Mutations in a nanobody designed against an Imm74 family immunity protein

The target was an Imm74 family immunity protein from unclassified Sorangiineae, or possibly one domain of it, with the sequence: MSTIRVVEVTRGHIRVQVGDRSLTIQGEGHLPAPGSPGYLIYANSIRAWDPPHQSDALDLAQKKDILTGVLRHFDAKGTHYTVEGEPT

The starting nanobody, numbered sequentially along its chain, was: QVQLVESGGGLVQAGGSLRLSCAASGFTFSSYAMGWYRQAPGKEREFVAAILIFLGITYYADSVKGRFTISRDNAKNTVYLQMNSLKPEDTAVYYCAVGRMTSGLAPEYFRYWGQGTQVTVSS

Backbone model:
């Protein structure tokens, strides 16, 4: 079983490593404020592996596992998040 | 129109169990959290438990962790709260709520609320 590892979080994306493949998820970092979404994660951006593996299969179950791993990472760091959309 | 209907409240002795249900209707959703909040007389509404519907990830208040379990039946659009080892301090009106899928579980993130169901735990 490949471990899901968050290797980078920037204001605009999350980079994830799964075995020897990586994937980039789009996001938006928001400043803390009442009602702030925190880090906004665009779940429908989980579409394909980063090059050179962009043609490899990425099914819904894998996308859900990746998203779950990202959320566990944010929970462990104490980072507030909001998920927009769903993996398709 | 979104409707949330709670059921399963009642009177129970300390150490007993109750199961609350929250039936949801009137929405088509892809990214929601459903949760339970409670309010005792003279106190602020406090978070109890939540589930991220799409992923099944759960969160609990420290005061109920290990005693309460939140779950979902996707076919019935219903969320359950199994409450075990009940204490008099658990006495409150329990509210079901629906909102965005977010780690910020403050009440302002939840747009739709049920009417509440009374849970009374006697010693």
């Amino acid at each position: 079983m490949s471990t899901i590892r968050v290797v980078e979080v920037t204001r605009g994306h999350i980079r994830v490593q799964v075995g020897d493949r990586s994937l980039t998820i789009q996001g938006e970092g928001h400043l803390p404020a009442p009602g702030s979404p925190g880090y906004l994660i665009y779940a429908n951006s989980i579409r394909a592996w980063d090059p050179p593996h962009q043609s490899d299969a990425l099914d819904l179950a894998q996308k859900k596992d990746i998203l779950t791993g990202v959320l566990r990472h944010f929970d462990a760091k104490g980072t507030h998040y909001t998920v927009e959309g769903e993996p398709t | 129109q979104v409707q949330l209907v709670e059921s399963g409240g009642g009177l129970v002795q300390a150490g007993g169990s109750l199961r609350l249900s929250c039936a949801a209707s009137g929405f088509t959703f892809s990214s929601y959290a459903m949760g339970w909040y409670r309010q005792a007389p003279g106190k602020e509404r406090e978070f109890v438990a939540a589930i991220l519907i799409f992923l099944g990830i759960t969160y609990y208040a420290d005061s109920v962790k290990g005693r309460f379990t939140i779950s979902r039946d996707n076919a019935k659009n219903t969320v359950y709260l199994q409450m075990n080892s009940l204490k008099p301090e658990d006495t409150a009106v329990y509210y079901c709520a629906v909102g965005r899928m977010t780690s910020g579980l403050a009440p302002e993130y939840f747009r739709y609320w049920g009417q509440g169901t009374q849970v009374t735990v006697s010693s």

All structures and binding outcomes described here were predicted by computation rather than measured.

The first mutant changed L to W at position 52, in CDR2, and in predicted binding it tied with the starting design, which served as the reference. L52 had only grazed the target's L71 and Y81, whereas the larger indole ring packed against both and reached V83. However, the binder's L55 lost its contact with the target's L71, and the binder's Y59 lost its hydrogen bond and packing with the target's D75. The new packing may have been offset by these losses, and leucine was retained.

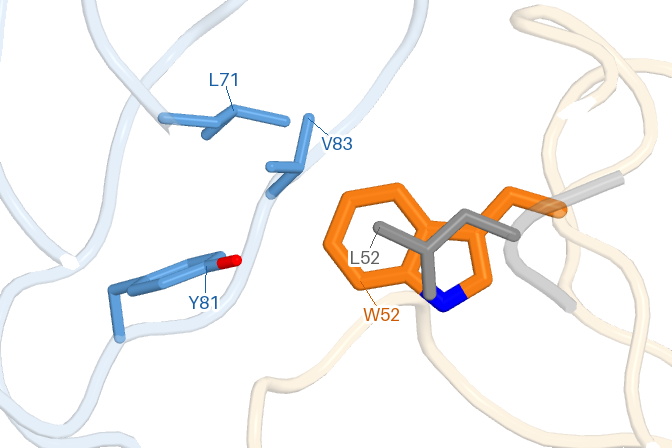
L to W at binder position 52, with the old side chain in gray, the new one in orange and target residues L71, Y81 and V83 in blue. Each close-up shows one of several predicted models, with close polar atoms joined by dashes; the discussion ignores those that don't recur across predictions.

Also in CDR2, I was changed to F at position 57, and the predicted outcome was a decline in binding. The isoleucine had rested on T68 and L71, on a helix of the target. Phenylalanine kept T68 but exchanged L71 for R72, and the binder's S30 lost its hydrogen bond to the target's E86. A branched aliphatic side chain probably fitted against L71 better than a flat ring did. The reference stayed as it was.

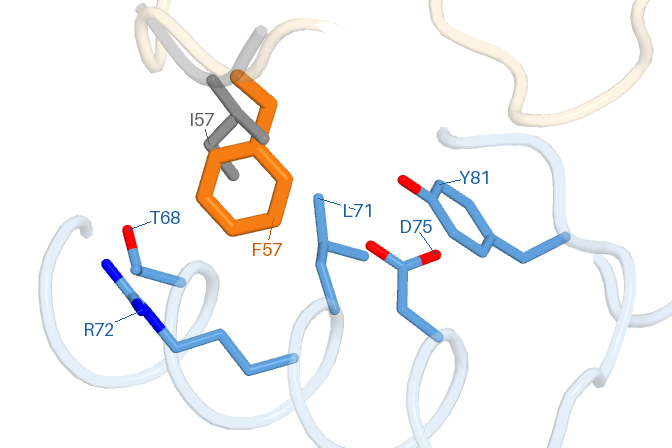
I to F at binder position 57, beside target residues T68, L71, R72, D75 and Y81.

The mutant with S to A at position 103, in CDR3, was set against the reference, and its predicted binding was inferior. S103 had packed on Y81, in a target strand, and hydrogen-bonded to that residue's backbone through both its own backbone and its hydroxyl. The mutant could not be placed on the target with confidence. Alanine is essentially serine without the hydroxyl, so the side-chain hydrogen bond was the likeliest loss, and serine was kept.

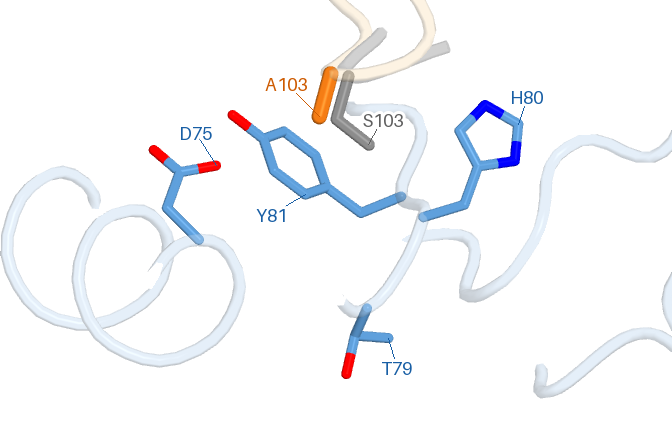
S to A at binder position 103, near target residues D75, T79, H80 and Y81.

The calculations indicated that R to F at position 100, also in CDR3, disfavored complex formation. The arginine had lain against the target's T82 and formed a salt bridge with its E84. No reliable binding mode emerged for the mutant, which was set aside. Phenylalanine has neither the charge nor the flexibility of arginine, and may have been a poor match for these polar neighbours.

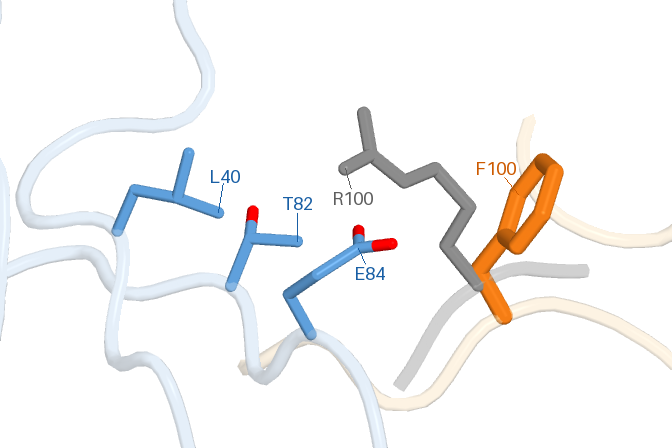
R to F at binder position 100, with target residues L40, T82 and E84.

When Y to L at position 59, in CDR2, was compared with the reference, the predicted advantage went to the reference. The tyrosine had hydrogen-bonded to the target's D75 and Y81 and packed on D75, linking the helix to the strand. With leucine, the modelled complex was too uncertain to interpret. A shorter side chain without a hydroxyl presumably could not make this link, and tyrosine remained.

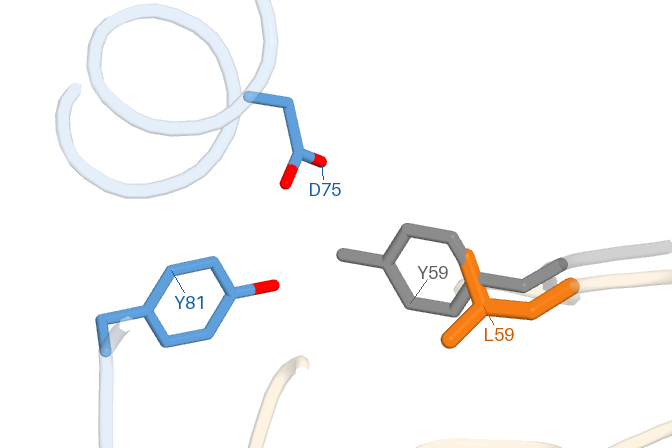
Y to L at binder position 59, next to target residues D75 and Y81.

The next mutation was T to S at position 102, in CDR3, and the result was an improvement in predicted binding. The threonine had hydrogen-bonded to the backbone of the target's Y81 and to T82, on which it also packed. Serine, which lacks only a methyl group, kept the bond to Y81 and the packing but lost the bond to T82. These contacts did not explain the gain. The mutant became the new reference.

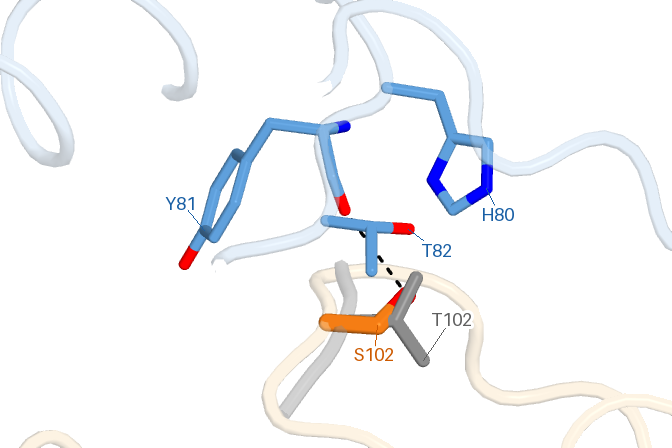
T to S at binder position 102, alongside target residues H80, Y81 and T82.

Measured against this reference in predicted binding, a mutant with Y to R at position 109, in CDR3, was greatly inferior. The tyrosine had packed on G35 and H80, both in target loops. Arginine still packed on H80 and made hydrogen bonds to it and to the backbone of S36, but it gave up G35. Elsewhere, the binder's S31 and F54 lost their contacts with the target's E86, and the binder's L52 no longer packed on the target's Y81. The local hydrogen bonds seemed not to compensate for this wider disturbance, and the mutation was dropped.

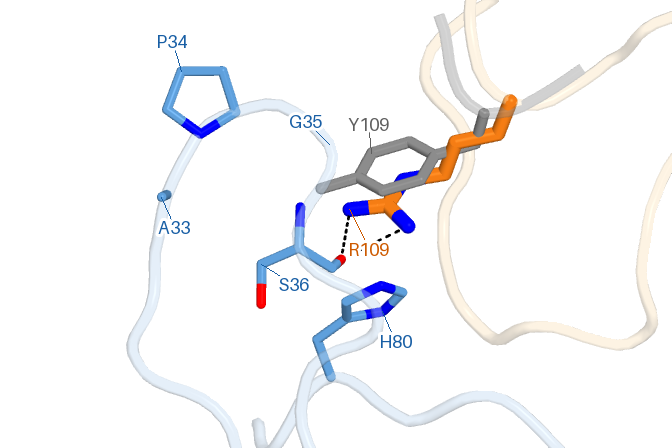
Y to R at binder position 109, with target residues A33, P34, G35, S36 and H80.

According to the calculations, L to K at position 55, in CDR2, strongly disfavored the complex. L55 had packed on K64, L67 and L71 of the target helix, and the mutant had no dependable docked structure. Lysine would have brought a charge onto a largely hydrophobic patch and close to the like charge of K64, either of which could account for the result. Leucine was kept.

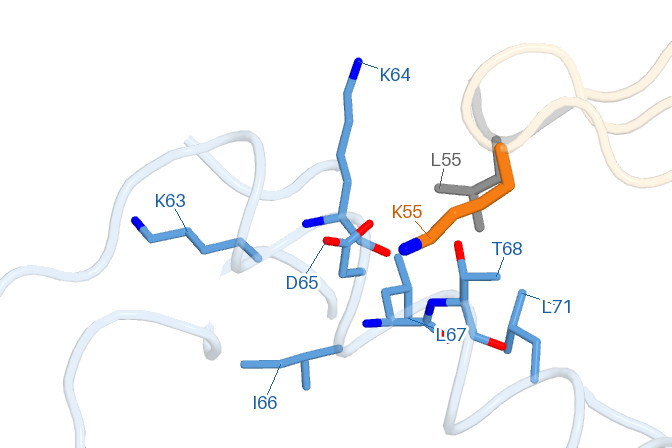
L to K at binder position 55, with the mutant laid onto the earlier design's pose beside target residues K63 to T68 and L71.

In a comparison of S to Y at position 102 with the reference, the reference held a large predicted advantage. The serine had sat against the target strand, bonded to the backbone of Y81 and packed on T82. The tyrosine mutant gave no trustworthy model of the complex and was discarded. Its ring was probably too bulky for so close an approach, and its hydroxyl too far from the main chain to replace that of serine.

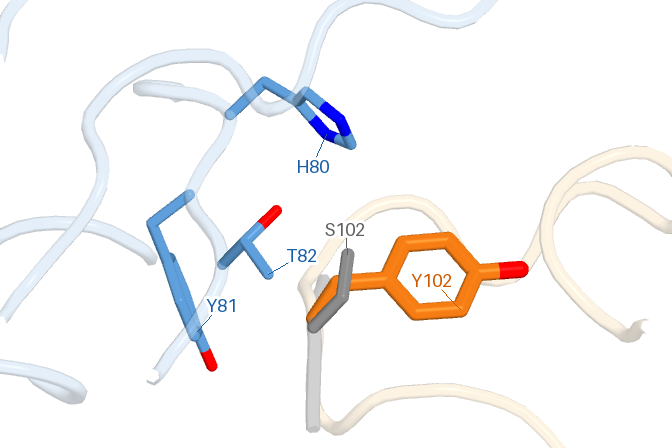
S to Y at binder position 102, beside target residues H80, Y81 and T82.

The same site was then changed from S to D, and the outcome was a steep decline in predicted binding. Again no convincing complex was obtained. Aspartate is fairly small, so bulk alone was an unlikely cause. Its carboxylate cannot donate a hydrogen bond as the serine hydroxyl may have done to the target's Y81 backbone, and burying a charge there would be costly. The reference kept S102.

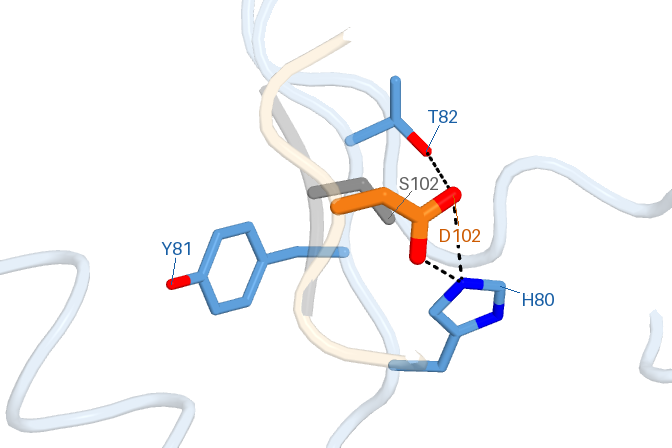
S to D at binder position 102, beside target residues H80, Y81 and T82.

The mutant with R to H at position 100 was predicted to bind less well than the reference. Histidine made only slight contact with the target's T82 and lacked the salt bridge to E84, while the backbone of the binder's S31 lost its hydrogen bond to the target's E86. Together with the phenylalanine result, this suggested that a shorter, mostly uncharged ring could not substitute for the long cationic side chain. Arginine stayed.

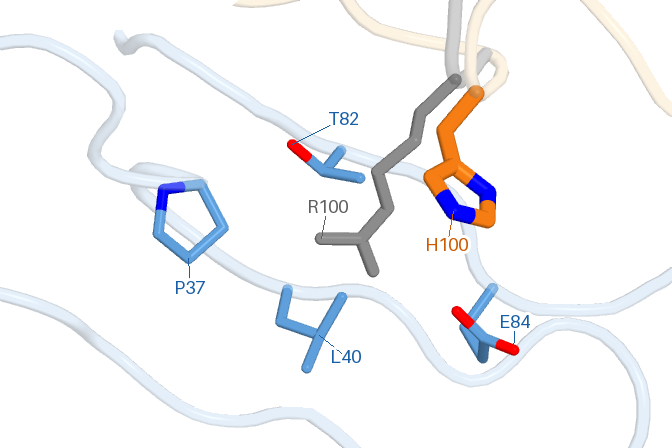
R to H at binder position 100, with target residues P37, L40, T82 and E84.

The calculations showed that M to N at position 101, in CDR3, favored complex formation. Both residues packed on the target's V83 and paired with it backbone to backbone, so the contacts offered no explanation for the gain. They did suggest that this pairing had no need of a long hydrophobic side chain. The mutant, carrying N101 and S102, became the reference.

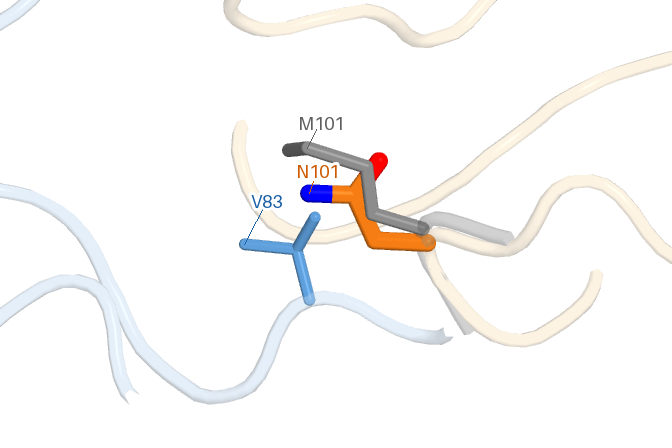
M to N at binder position 101, next to target residue V83.

Between L to S at position 52 and the updated reference, the predicted advantage lay heavily with the reference. L52 now packed on the target's Y81, whereas the serine mutant could not be positioned reliably. Since tryptophan had been tolerated here, the site appeared to need hydrophobic bulk, which a small polar residue could not supply. The mutation was not kept.

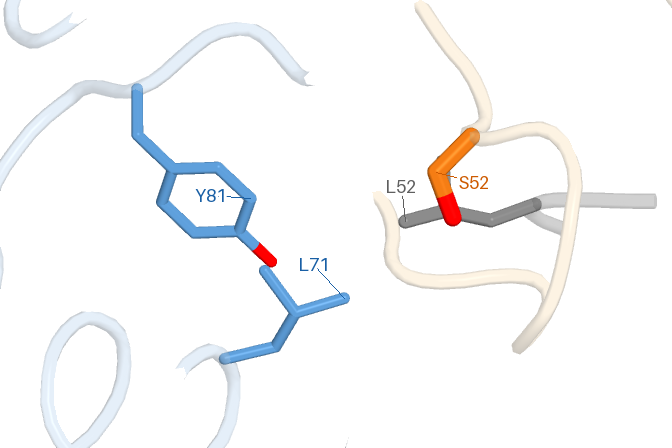
L to S at binder position 52, near target residues L71 and Y81.

A further mutation, S to T at position 102, restored the original residue and left predicted binding essentially unchanged. In this reference, the serine only packed on the target's T82. Threonine added hydrogen bonds to T82 and the Y81 backbone, while the binder's L55 regained the target's L71 and the binder's Y109 bonded to the target's H80. These extra contacts brought no benefit, and serine was retained. Its earlier advantage may have depended on the residue at position 101, and the safer inference was that either small hydroxyl residue suited the site.

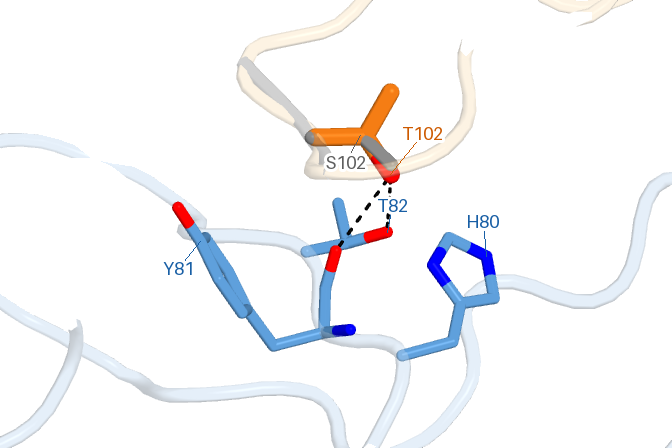
S to T at binder position 102, alongside target residues H80, Y81 and T82.

When the mutant with S to G at position 103 was set against the reference, its predicted binding was far poorer. Glycine hardly touched the target's Y81, and even the backbone pairing made by serine was gone. As with alanine, the hydroxyl was missing, and the added flexibility of glycine may also have loosened the loop. S103 was kept.

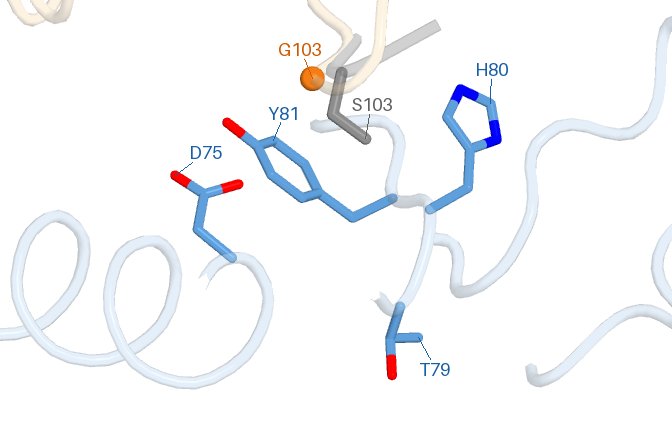
S to G at binder position 103, near target residues D75, T79, H80 and Y81.

The calculations indicated that G to Y at position 104, in CDR3, favored binding. Glycine had merely brushed the target's H80, whereas tyrosine packed on P37, G38 and H80, and the backbone of the binder's S103 gained a hydrogen bond to H80. The binder's R100 lost its salt bridge with the target's E84, and the binder's Y109 no longer packed on the target's G35. Covering the loop surface with an aromatic ring apparently outweighed these losses, and the mutation was adopted.

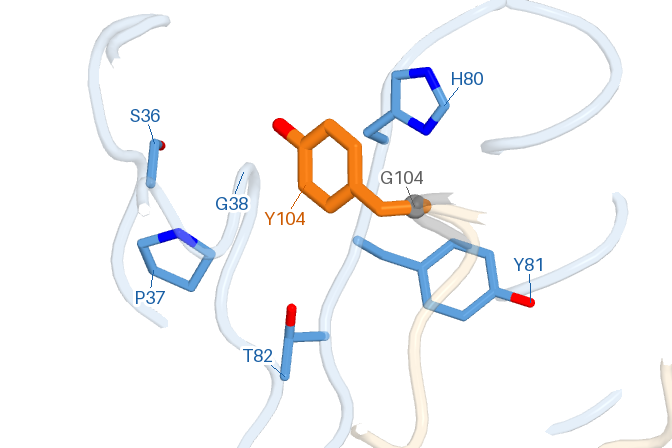
G to Y at binder position 104, with target residues S36, P37, G38, H80, Y81 and T82.

This mutant was the best design overall, combining M to N at position 101, T to S at position 102 and G to Y at position 104. Its interface was modelled with confidence, and it was predicted to bind far better than the starting nanobody. Its sequence was: QVQLVESGGGLVQAGGSLRLSCAASGFTFSSYAMGWYRQAPGKEREFVAAILIFLGITYYADSVKGRFTISRDNAKNTVYLQMNSLKPEDTAVYYCAVGRNSSYLAPEYFRYWGQGTQVTVSS

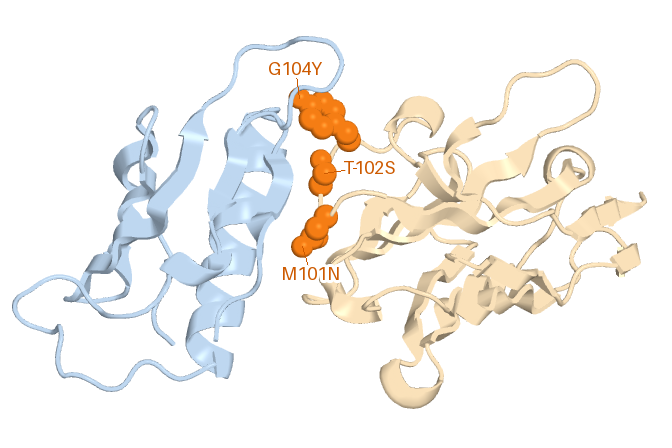
The final complex, with the target in pale blue, the binder in pale orange and the side chains that differ from the start as orange spheres.

Overall, the predictions favored a binder that held the target's Y81 to V83 strand with CDR3 and the neighbouring helix with CDR2. In CDR3, they favored asparagine over methionine at position 101, serine or threonine at 102, serine at 103, and tyrosine at 104 against the target's P37, G38 and H80. Arginine at 100 and tyrosine at 109 fared better than the replacements tried, although neither was a main contact in the final model. In CDR2, the preferences were hydrophobic bulk at 52, leucine at 55 and isoleucine at 57, with tyrosine at 59 bridging the target's D75 and Y81. The binder's S30, S31 and F54 also contacted the target's E86 but were never varied. The changes to avoid, on these predictions, were a small polar residue at 52, a positive charge at 55 or 109, phenylalanine at 57, a ring at 100, a bulky or acidic residue at 102, and loss of the hydroxyl at 59 or 103.